# Substitutions in a nanobody against a ClpS core domain protein

The target is the adaptor protein ClpS core domain-containing protein from Saccharomonospora.

Target sequence: MRSCDDAPVPDYQWFVRIHDDDTTSMIVALYLLHRLCGVAWPQAAQLTVAVQRKGFADVAACASRDEAEGLVVALQRGGLRATLRCR

Starting nanobody, numbered sequentially along the chain: DVQLVESGGGLVQAGGSLRLSCAASGFNIDDALVYWGRQAPGKGREWVSGIIISVRFIAYAKSVKGRFTISRDNAKNTLYLQMNNLKPEDTALYYCAREDNNPDAPAYWGQGTQVTVSS

Folding the sequences together gives this model.
Amino acid sequence: MRSCDDAPVPDYQWFVRIHDDDTTSMIVALYLLHRLCGVAWPQAAQLTVAVQRKGFADVAACASRDEAEGLVVALQRGGLRATLRCR
Amino acid sequence: DVQLVESGGGLVQAGGSLRLSCAASGFNIDDALVYWGRQAPGKGREWVSGIIISVRFIAYAKSVKGRFTISRDNAKNTLYLQMNNLKPEDTALYYCAREDNNPDAPAYWGQGTQVTVSS
Repeated sequence: MRSCDDAPVPDYQWFVRIHDDDTTSMIVALYLLHRLCGVAWPQAAQLTVAVQRKGFADVAACASRDEAEGLVVALQRGGLRATLRCR
Repeated sequence: DVQLVESGGGLVQAGGSLRLSCAASGFNIDDALVYWGRQAPGKGREWVSGIIISVRFIAYAKSVKGRFTISRDNAKNTLYLQMNNLKPEDTALYYCAREDNNPDAPAYWGQGTQVTVSS
């Protein structure tokens, strides 16, 4: 994770990004996005397709860095390549 | 209420084909995840193939990709699984299921239809 550590904290929106890799099962991604990120099934499917087409997708916006880091860890434990991002 | 009723199972020799049906009643399935799963004797449930109708999303387990085809008939509210080039390891109780967008809502599944593939 880069650049977010250099920025003023109060004005940033924290995002969780997942990345395509050769080992990610589409089914696993679909379920983890629905269960962990709280997205409806159609949105989970669209995100999974976007990851395959573009190499990544932003899948959650979080109110705090701690919340986003927790979600990143949860997604990683489920087998997805997830990173923290900020705006 | 919600009902899911599977049919089309049976005994078939390896290399053969079967077409399973899942007749659904009781609600709008357009945004839900609707899928086929299977359970072999003494093993856990395995996800086979699923569909999300509203966005034309279809996915298959690696073990069946290229051999199985999921489809639907909206007029009959029925989900199908065409199974070609069947193998003994495909032997299982096949069931269809529906998962709602509400994570607290129960999943619905049918009683299943037995598929037995002899070698």

All structures and outcomes here are computed predictions, not measurements.

## 1. L33M, E99D and D104G

The predicted effect of L33M, E99D and D104G on affinity is detrimental, so the starting design remains the template, meaning the best design so far. There, binder Leu33 lies against target Leu30, Tyr31 and Trp41, binder Glu99 forms a salt bridge with target Arg35, and binder Asp104 has no consistent partner. The variant cannot be placed reliably on the target, and no one substitution can be blamed.

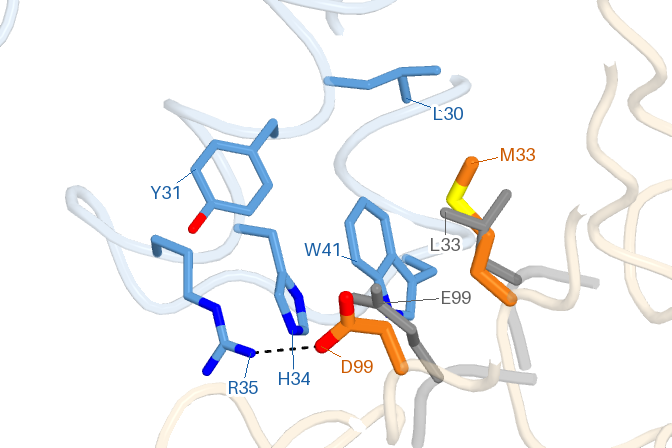
E99D and L33M beside target Leu30, Tyr31, Arg35 and Trp41, with old side chains gray, new ones orange and target residues blue. Only one of the repeated predictions is pictured each time, with dashes for its possible hydrogen bonds; the discussion ignores those that don't recur across predictions.

## 2. D31E and N101H

In terms of predicted binding, D31E with N101H is a large step backward from the template. Binder Asp31 rests against target Pro42, while binder Asn101 touches target Ala40 and hydrogen-bonds to the Trp41 backbone. A bulkier histidine might spoil that bond, but the variant's position is too uncertain to tell.

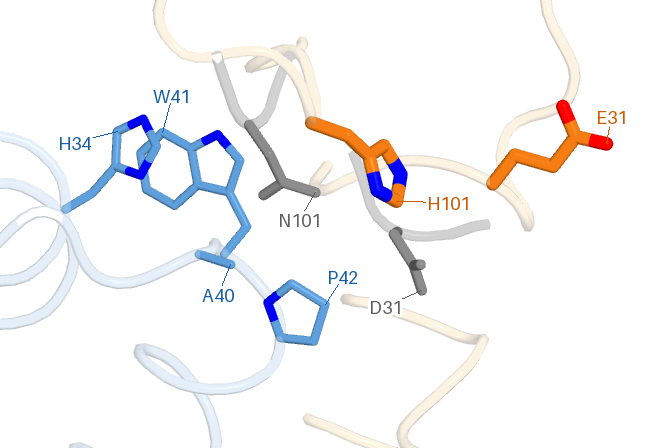
N101H and D31E beside target His34, Ala40, Trp41 and Pro42.

## 3. A32Y

Carrying A32Y, the modelled complex appears less stable than with the template. Binder Ala32, in CDR1, only grazes target Trp41, and with tyrosine there is no well-defined binding mode. The position may lack room for an aromatic ring.

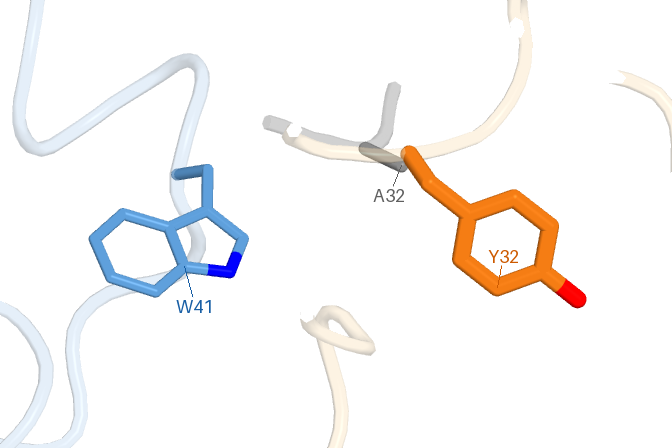
A32Y beside target Trp41.

## 4. I52N, S54L and F57H

Adding I52N, S54L and F57H to CDR2 is expected to make binding much weaker. In the template, Ile52 meets target Leu30, Trp41 and Pro42, binder Ser54 brushes that proline, and binder Phe57 covers target Met26, Leu30, Ala45 and Val49. The variant finds no convincing placement, plausibly because asparagine and histidine are too polar for this hydrophobic surface.

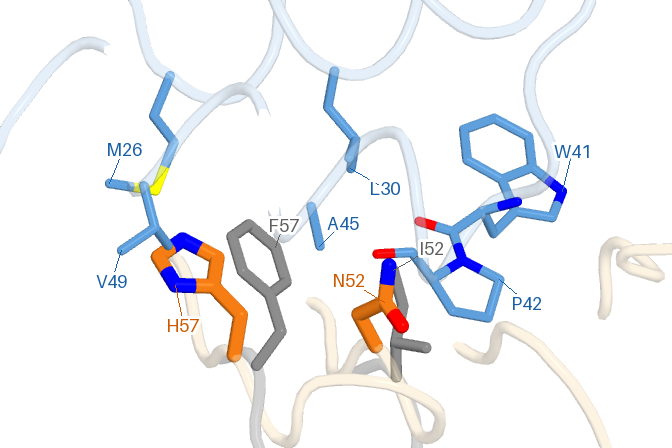
F57H and I52N laid onto the template's pose, beside target Met26, Leu30, Trp41 and Val49.

## 5. V55I and N101D

The computed effect of V55I and N101D on affinity is strongly detrimental. In the template, Val55 touches target Pro42 and Gln46, and binder Asn101 bonds to the backbone of target Trp41. Aspartate adds a charge and cannot donate a side-chain hydrogen bond, which could explain the loss, although the new geometry is unresolved.

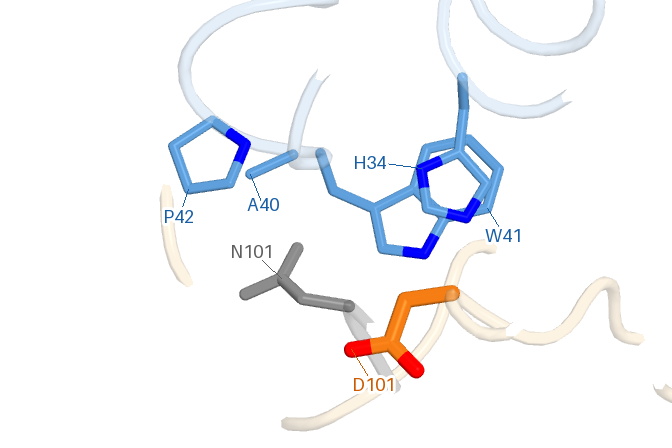
N101D beside target His34, Ala40, Trp41 and Pro42.

## 6. L33Y, Y35E and A59P

For predicted binding, L33Y, Y35E and A59P together are a major setback. Binder Tyr35 and Ala59 make only glancing contact, the first with target Tyr31 and the second with target Met26 and Ile27. The variant has no dependable orientation. Tyrosine might crowd the space Leu33 fills beside target Trp41, glutamate might bury a charge, or proline might distort the binder's backbone.

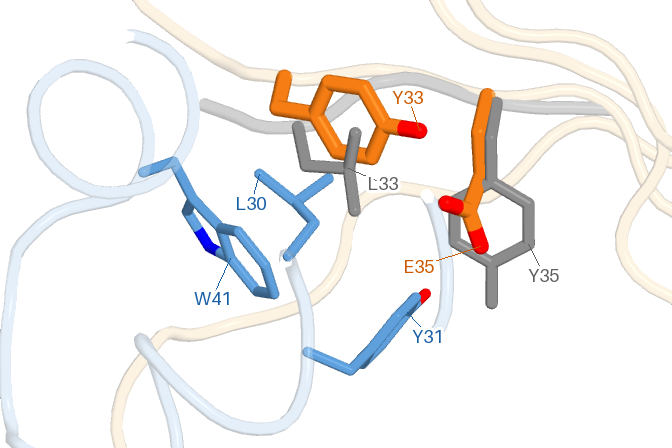
L33Y and Y35E laid onto the template's pose, beside target Leu30, Tyr31 and Trp41.

## 7. Y35G and V55I

With Y35G and V55I, the predicted complex appears more stable, and this variant becomes the template. Binder Gly35 gives up the tyrosine's faint contact with target Tyr31, while binder Ile55 keeps target Pro42 but not Gln46. Elsewhere, binder Leu33 loses target Leu30, and binder Ile52 loses target Pro42.

In exchange, Lys62 of the binder framework engages a target loop, touching Thr23 and making hydrogen bonds to Ser25 and the backbone of Asp22. Removing the tyrosine may let the nanobody settle differently, though neither substitution is tested alone. Since V55I is tolerated here, N101D looks the likelier problem in variant 5.

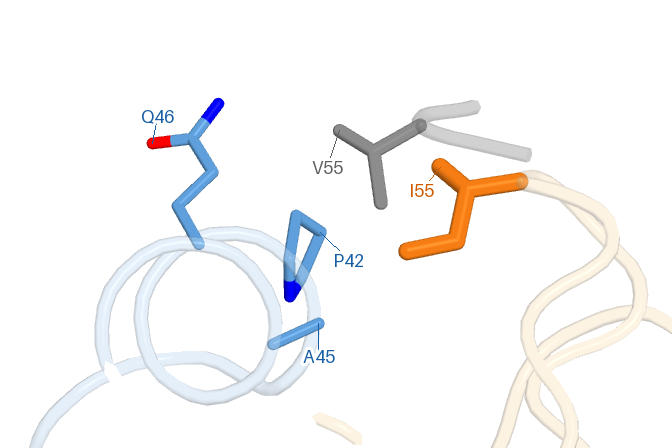
V55I beside target Pro42, Ala45 and Gln46.

## 8. L33M

Adding L33M to this template is predicted to make binding much weaker. Binder Leu33 leans on target Trp41, whereas the methionine version has no trustworthy placement. The longer, more flexible chain may fit these surroundings poorly, but the contacts do not explain so large a loss.

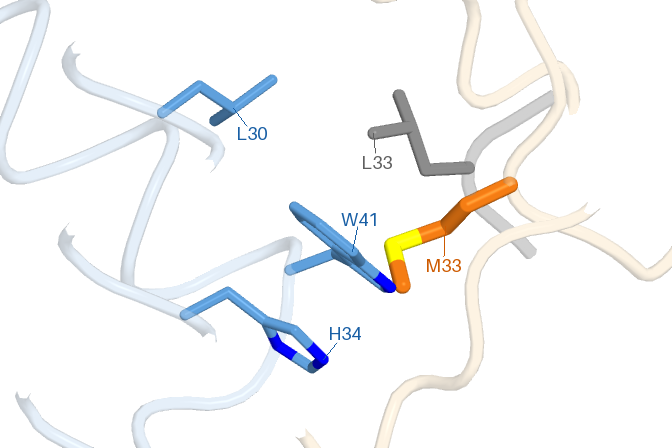
L33M laid onto the template's pose, beside target Leu30, His34 and Trp41.

## 9. G50R, E99S and N101T

The expected effect of G50R, E99S and N101T on affinity is severely detrimental. Binder Gly50 skims target Ile27, where arginine may be too large. In CDR3, Glu99 lies along target Tyr31 and Trp41, and binder Asn101 along target Ala40 and Trp41, each with a hydrogen bond to the latter. Serine and threonine may not reproduce that fit, though the variant yields no clear arrangement to inspect.

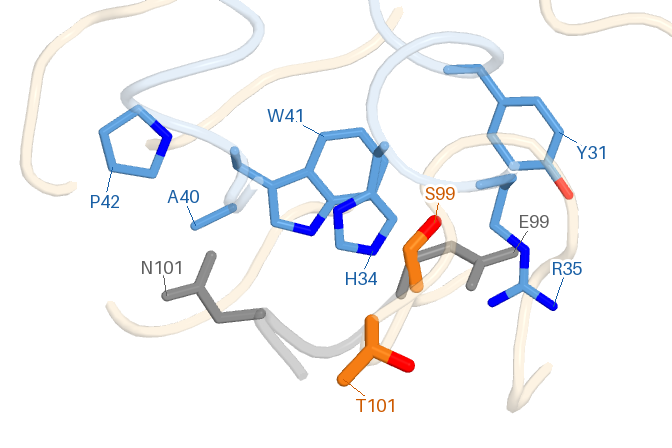
N101T and E99S laid onto the template's pose, beside target Tyr31, Arg35, Ala40 and Trp41.

## 10. E99D

In terms of predicted binding, E99D is an improvement over the template, and it is carried forward. Binder Asp99 lets go of target Tyr31 but keeps its contact and backbone hydrogen bond with Trp41. It also forms a salt bridge with target Arg35, which Glu99 makes in the starting design but not in the outgoing template.

Further along CDR3, Pro103 now meets target Gly38, and binder Ala105 gains a backbone hydrogen bond to target Arg35. The shorter acid probably lets the loop sit closer while keeping its charge.

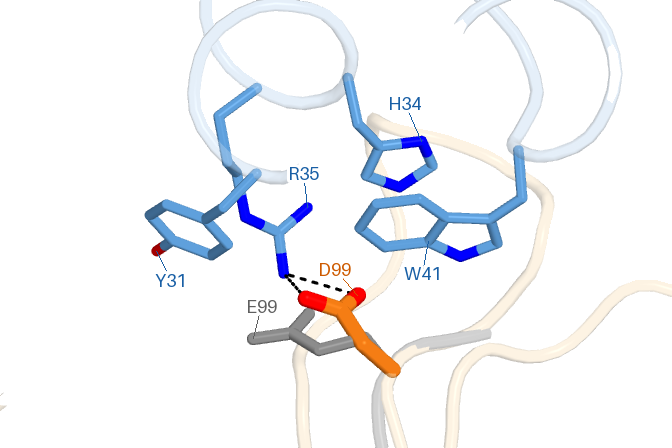
E99D beside target Tyr31, His34, Arg35 and Trp41.

## 11. L33E and P106R

Carrying L33E and P106R, the modelled complex appears far less stable. Binder Leu33 contacts target Trp41, and binder Pro106 just reaches target Arg35. No reliable structure emerges, but both changes look chemically awkward: one puts a carboxylate on a hydrophobic patch, and the other may bring two positive charges together.

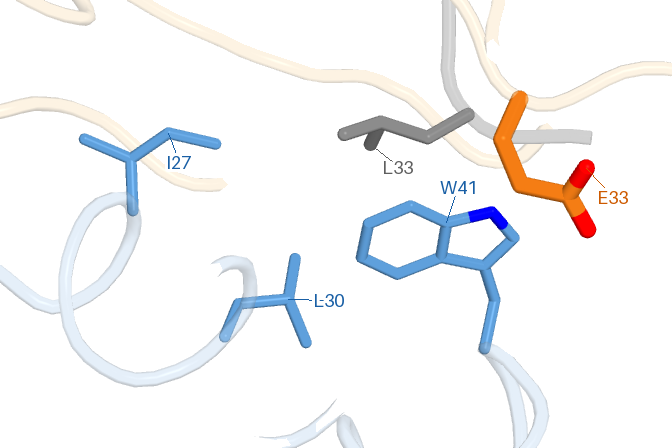
L33E laid onto the template's pose, beside target Ile27, Leu30 and Trp41.

## 12. D31Y and L33K

Adding D31Y and L33K is expected to weaken binding greatly. In the template these positions touch target Pro42 and Trp41 respectively, and the variant's contacts cannot be assigned. Together with variant 11, this suggests that binder position 33 dislikes either charge, although a second substitution clouds each case.

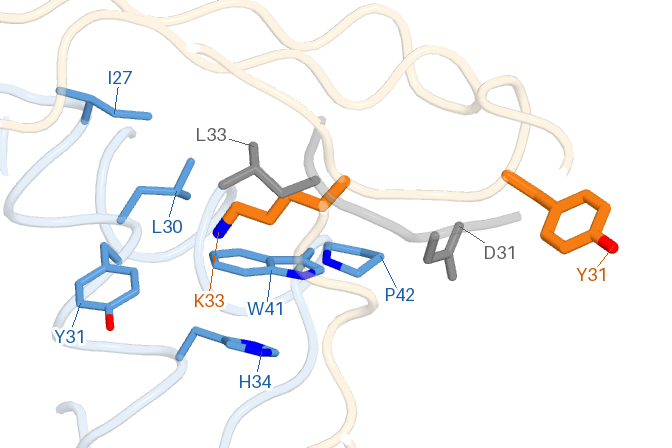
L33K and D31Y laid onto the template's pose, beside target Ile27, Leu30, Trp41 and Pro42.

## 13. L33M

Essentially no effect on affinity is expected from L33M this time, and the template keeps its leucine. Binder Met33 preserves the contact with target Trp41 and extends to Ile27, without evident profit. The same substitution is very costly in variant 8, whose template differs only in having Glu99. Tolerance of methionine thus seems to depend on Asp99, perhaps because the shorter acid leaves more room around target Trp41.

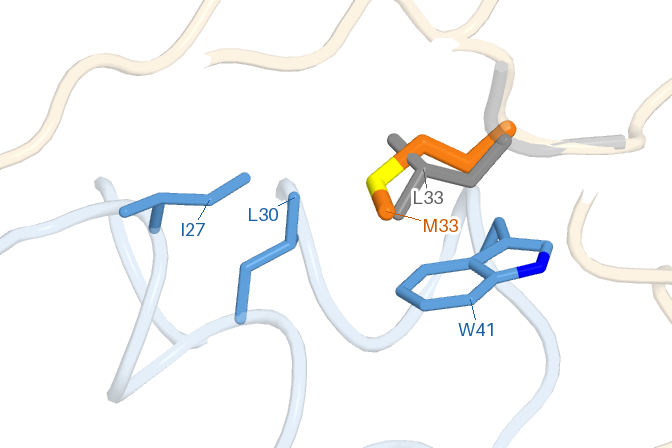
L33M beside target Ile27, Leu30 and Trp41.

## 14. D31N, L33M and A107I

For computed binding, D31N, L33M and A107I together are a step forward, and all three enter the template. Binder Asn31 no longer holds target Pro42, and binder Met33 again spans target Ile27 and Trp41. Where binder Ala107 hardly reaches target Arg35, isoleucine lies against both that residue and target Tyr31.

Since L33M alone is neutral, the gain probably involves the other substitutions. The added nonpolar surface of Ile107 is an attractive explanation, but its effect cannot be separated from that of D31N.

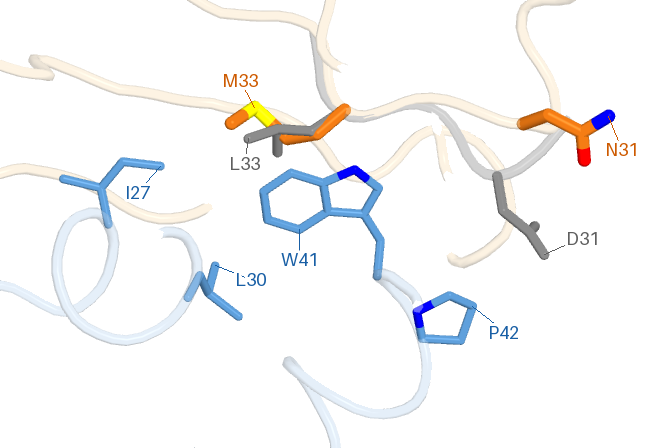
L33M and D31N beside target Ile27, Leu30, Trp41 and Pro42.

## 15. D99P and P106Q

With D99P and P106Q, the predicted complex appears much less stable. Binder Pro99 touches target Tyr31 and Trp41 but loses the aspartate's salt bridge to target Arg35 and its hydrogen bonds to His34 and Trp41. Proline has neither a carboxylate nor a backbone NH, which probably matters here. Binder Gln106 also drops a marginal contact with target Arg35.

The disturbance spreads, as binder Phe57, Lys62 and Asp100 lose interactions with target Met26, Thr23 and Trp41 respectively. New ones, from binder Phe57, Asn101 and Pro103 to target Thr48, Trp41 and Arg35, apparently do not compensate.

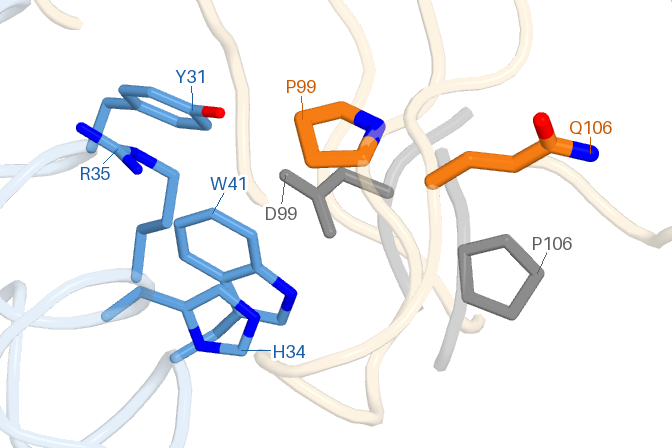
D99P and P106Q beside target Tyr31, His34, Arg35 and Trp41.

## 16. G35Y and D99E

Adding G35Y and D99E, which restore two starting residues, is predicted to make binding much weaker. Binder Tyr35, like the glycine, makes no lasting target contact. Binder Glu99 keeps target Trp41 and regains Tyr31, but lacks the hydrogen bond to His34 and the salt bridge to Arg35. Binder Ala105 and Ile107 lose that arginine too. This fits the idea that the longer acid holds CDR3 away, although the tyrosine may contribute.

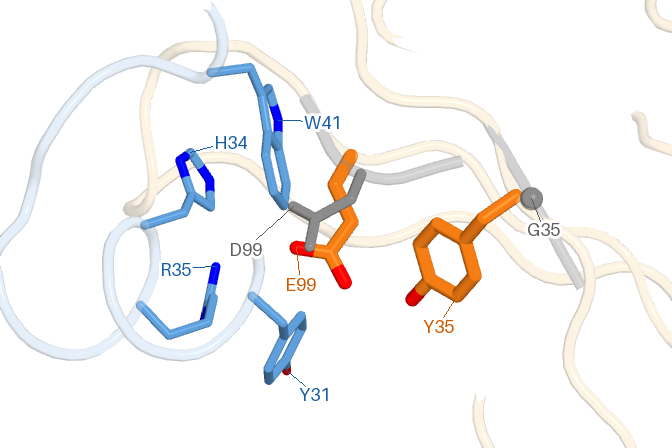
D99E and G35Y beside target Tyr31, His34, Arg35 and Trp41.

## The final design and what the target wants

The best design is variant 14, which carries D31N, L33M, Y35G, V55I, E99D and A107I. It is predicted to bind far better than the starting nanobody, and its interface is modelled with confidence.

Final sequence: DVQLVESGGGLVQAGGSLRLSCAASGFNIDNAMVGWGRQAPGKGREWVSGIIISIRFIAYAKSVKGRFTISRDNAKNTLYLQMNNLKPEDTALYYCARDDNNPDAPIYWGQGTQVTVSS

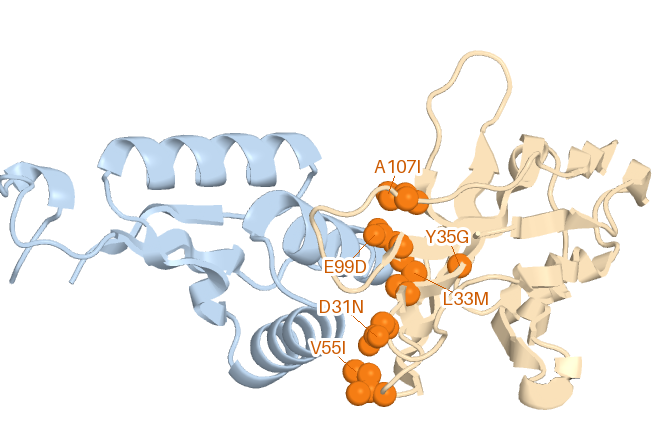
The whole final complex, with the target pale blue, the binder pale orange and side chains that differ from the start as orange spheres.

The predictions favor hydrophobic cover for the target surface formed by Met26, Ile27, Leu30, Tyr31, Trp41 and Pro42. The binder supplies it through aromatic Trp47 and Phe57, aliphatic Ile52 and Ile55, small Ala59, and leucine or methionine at position 33, with methionine tolerated only in designs carrying Asp99. Glycine at 35 is favored together with Ile55, a combination in which binder Lys62 reaches the target loop from Asp22 to Ser25.

In CDR3, they favor a short acid at 99 to engage target His34, Arg35 and Trp41, and asparagine at 101 to bond with the backbone of that tryptophan. Backbone hydrogen bonds involving binder Asp100, Pro103 and Ala105 support this arrangement, and isoleucine at 107 may help by covering target Tyr31 and Arg35.

They argue against tyrosine at binder position 32. Less certainly, because these substitutions come in groups, they also disfavor charge or an aromatic ring at 33, arginine at 50, polar residues at 52 and 57, proline or serine at 99, and replacing Asn101.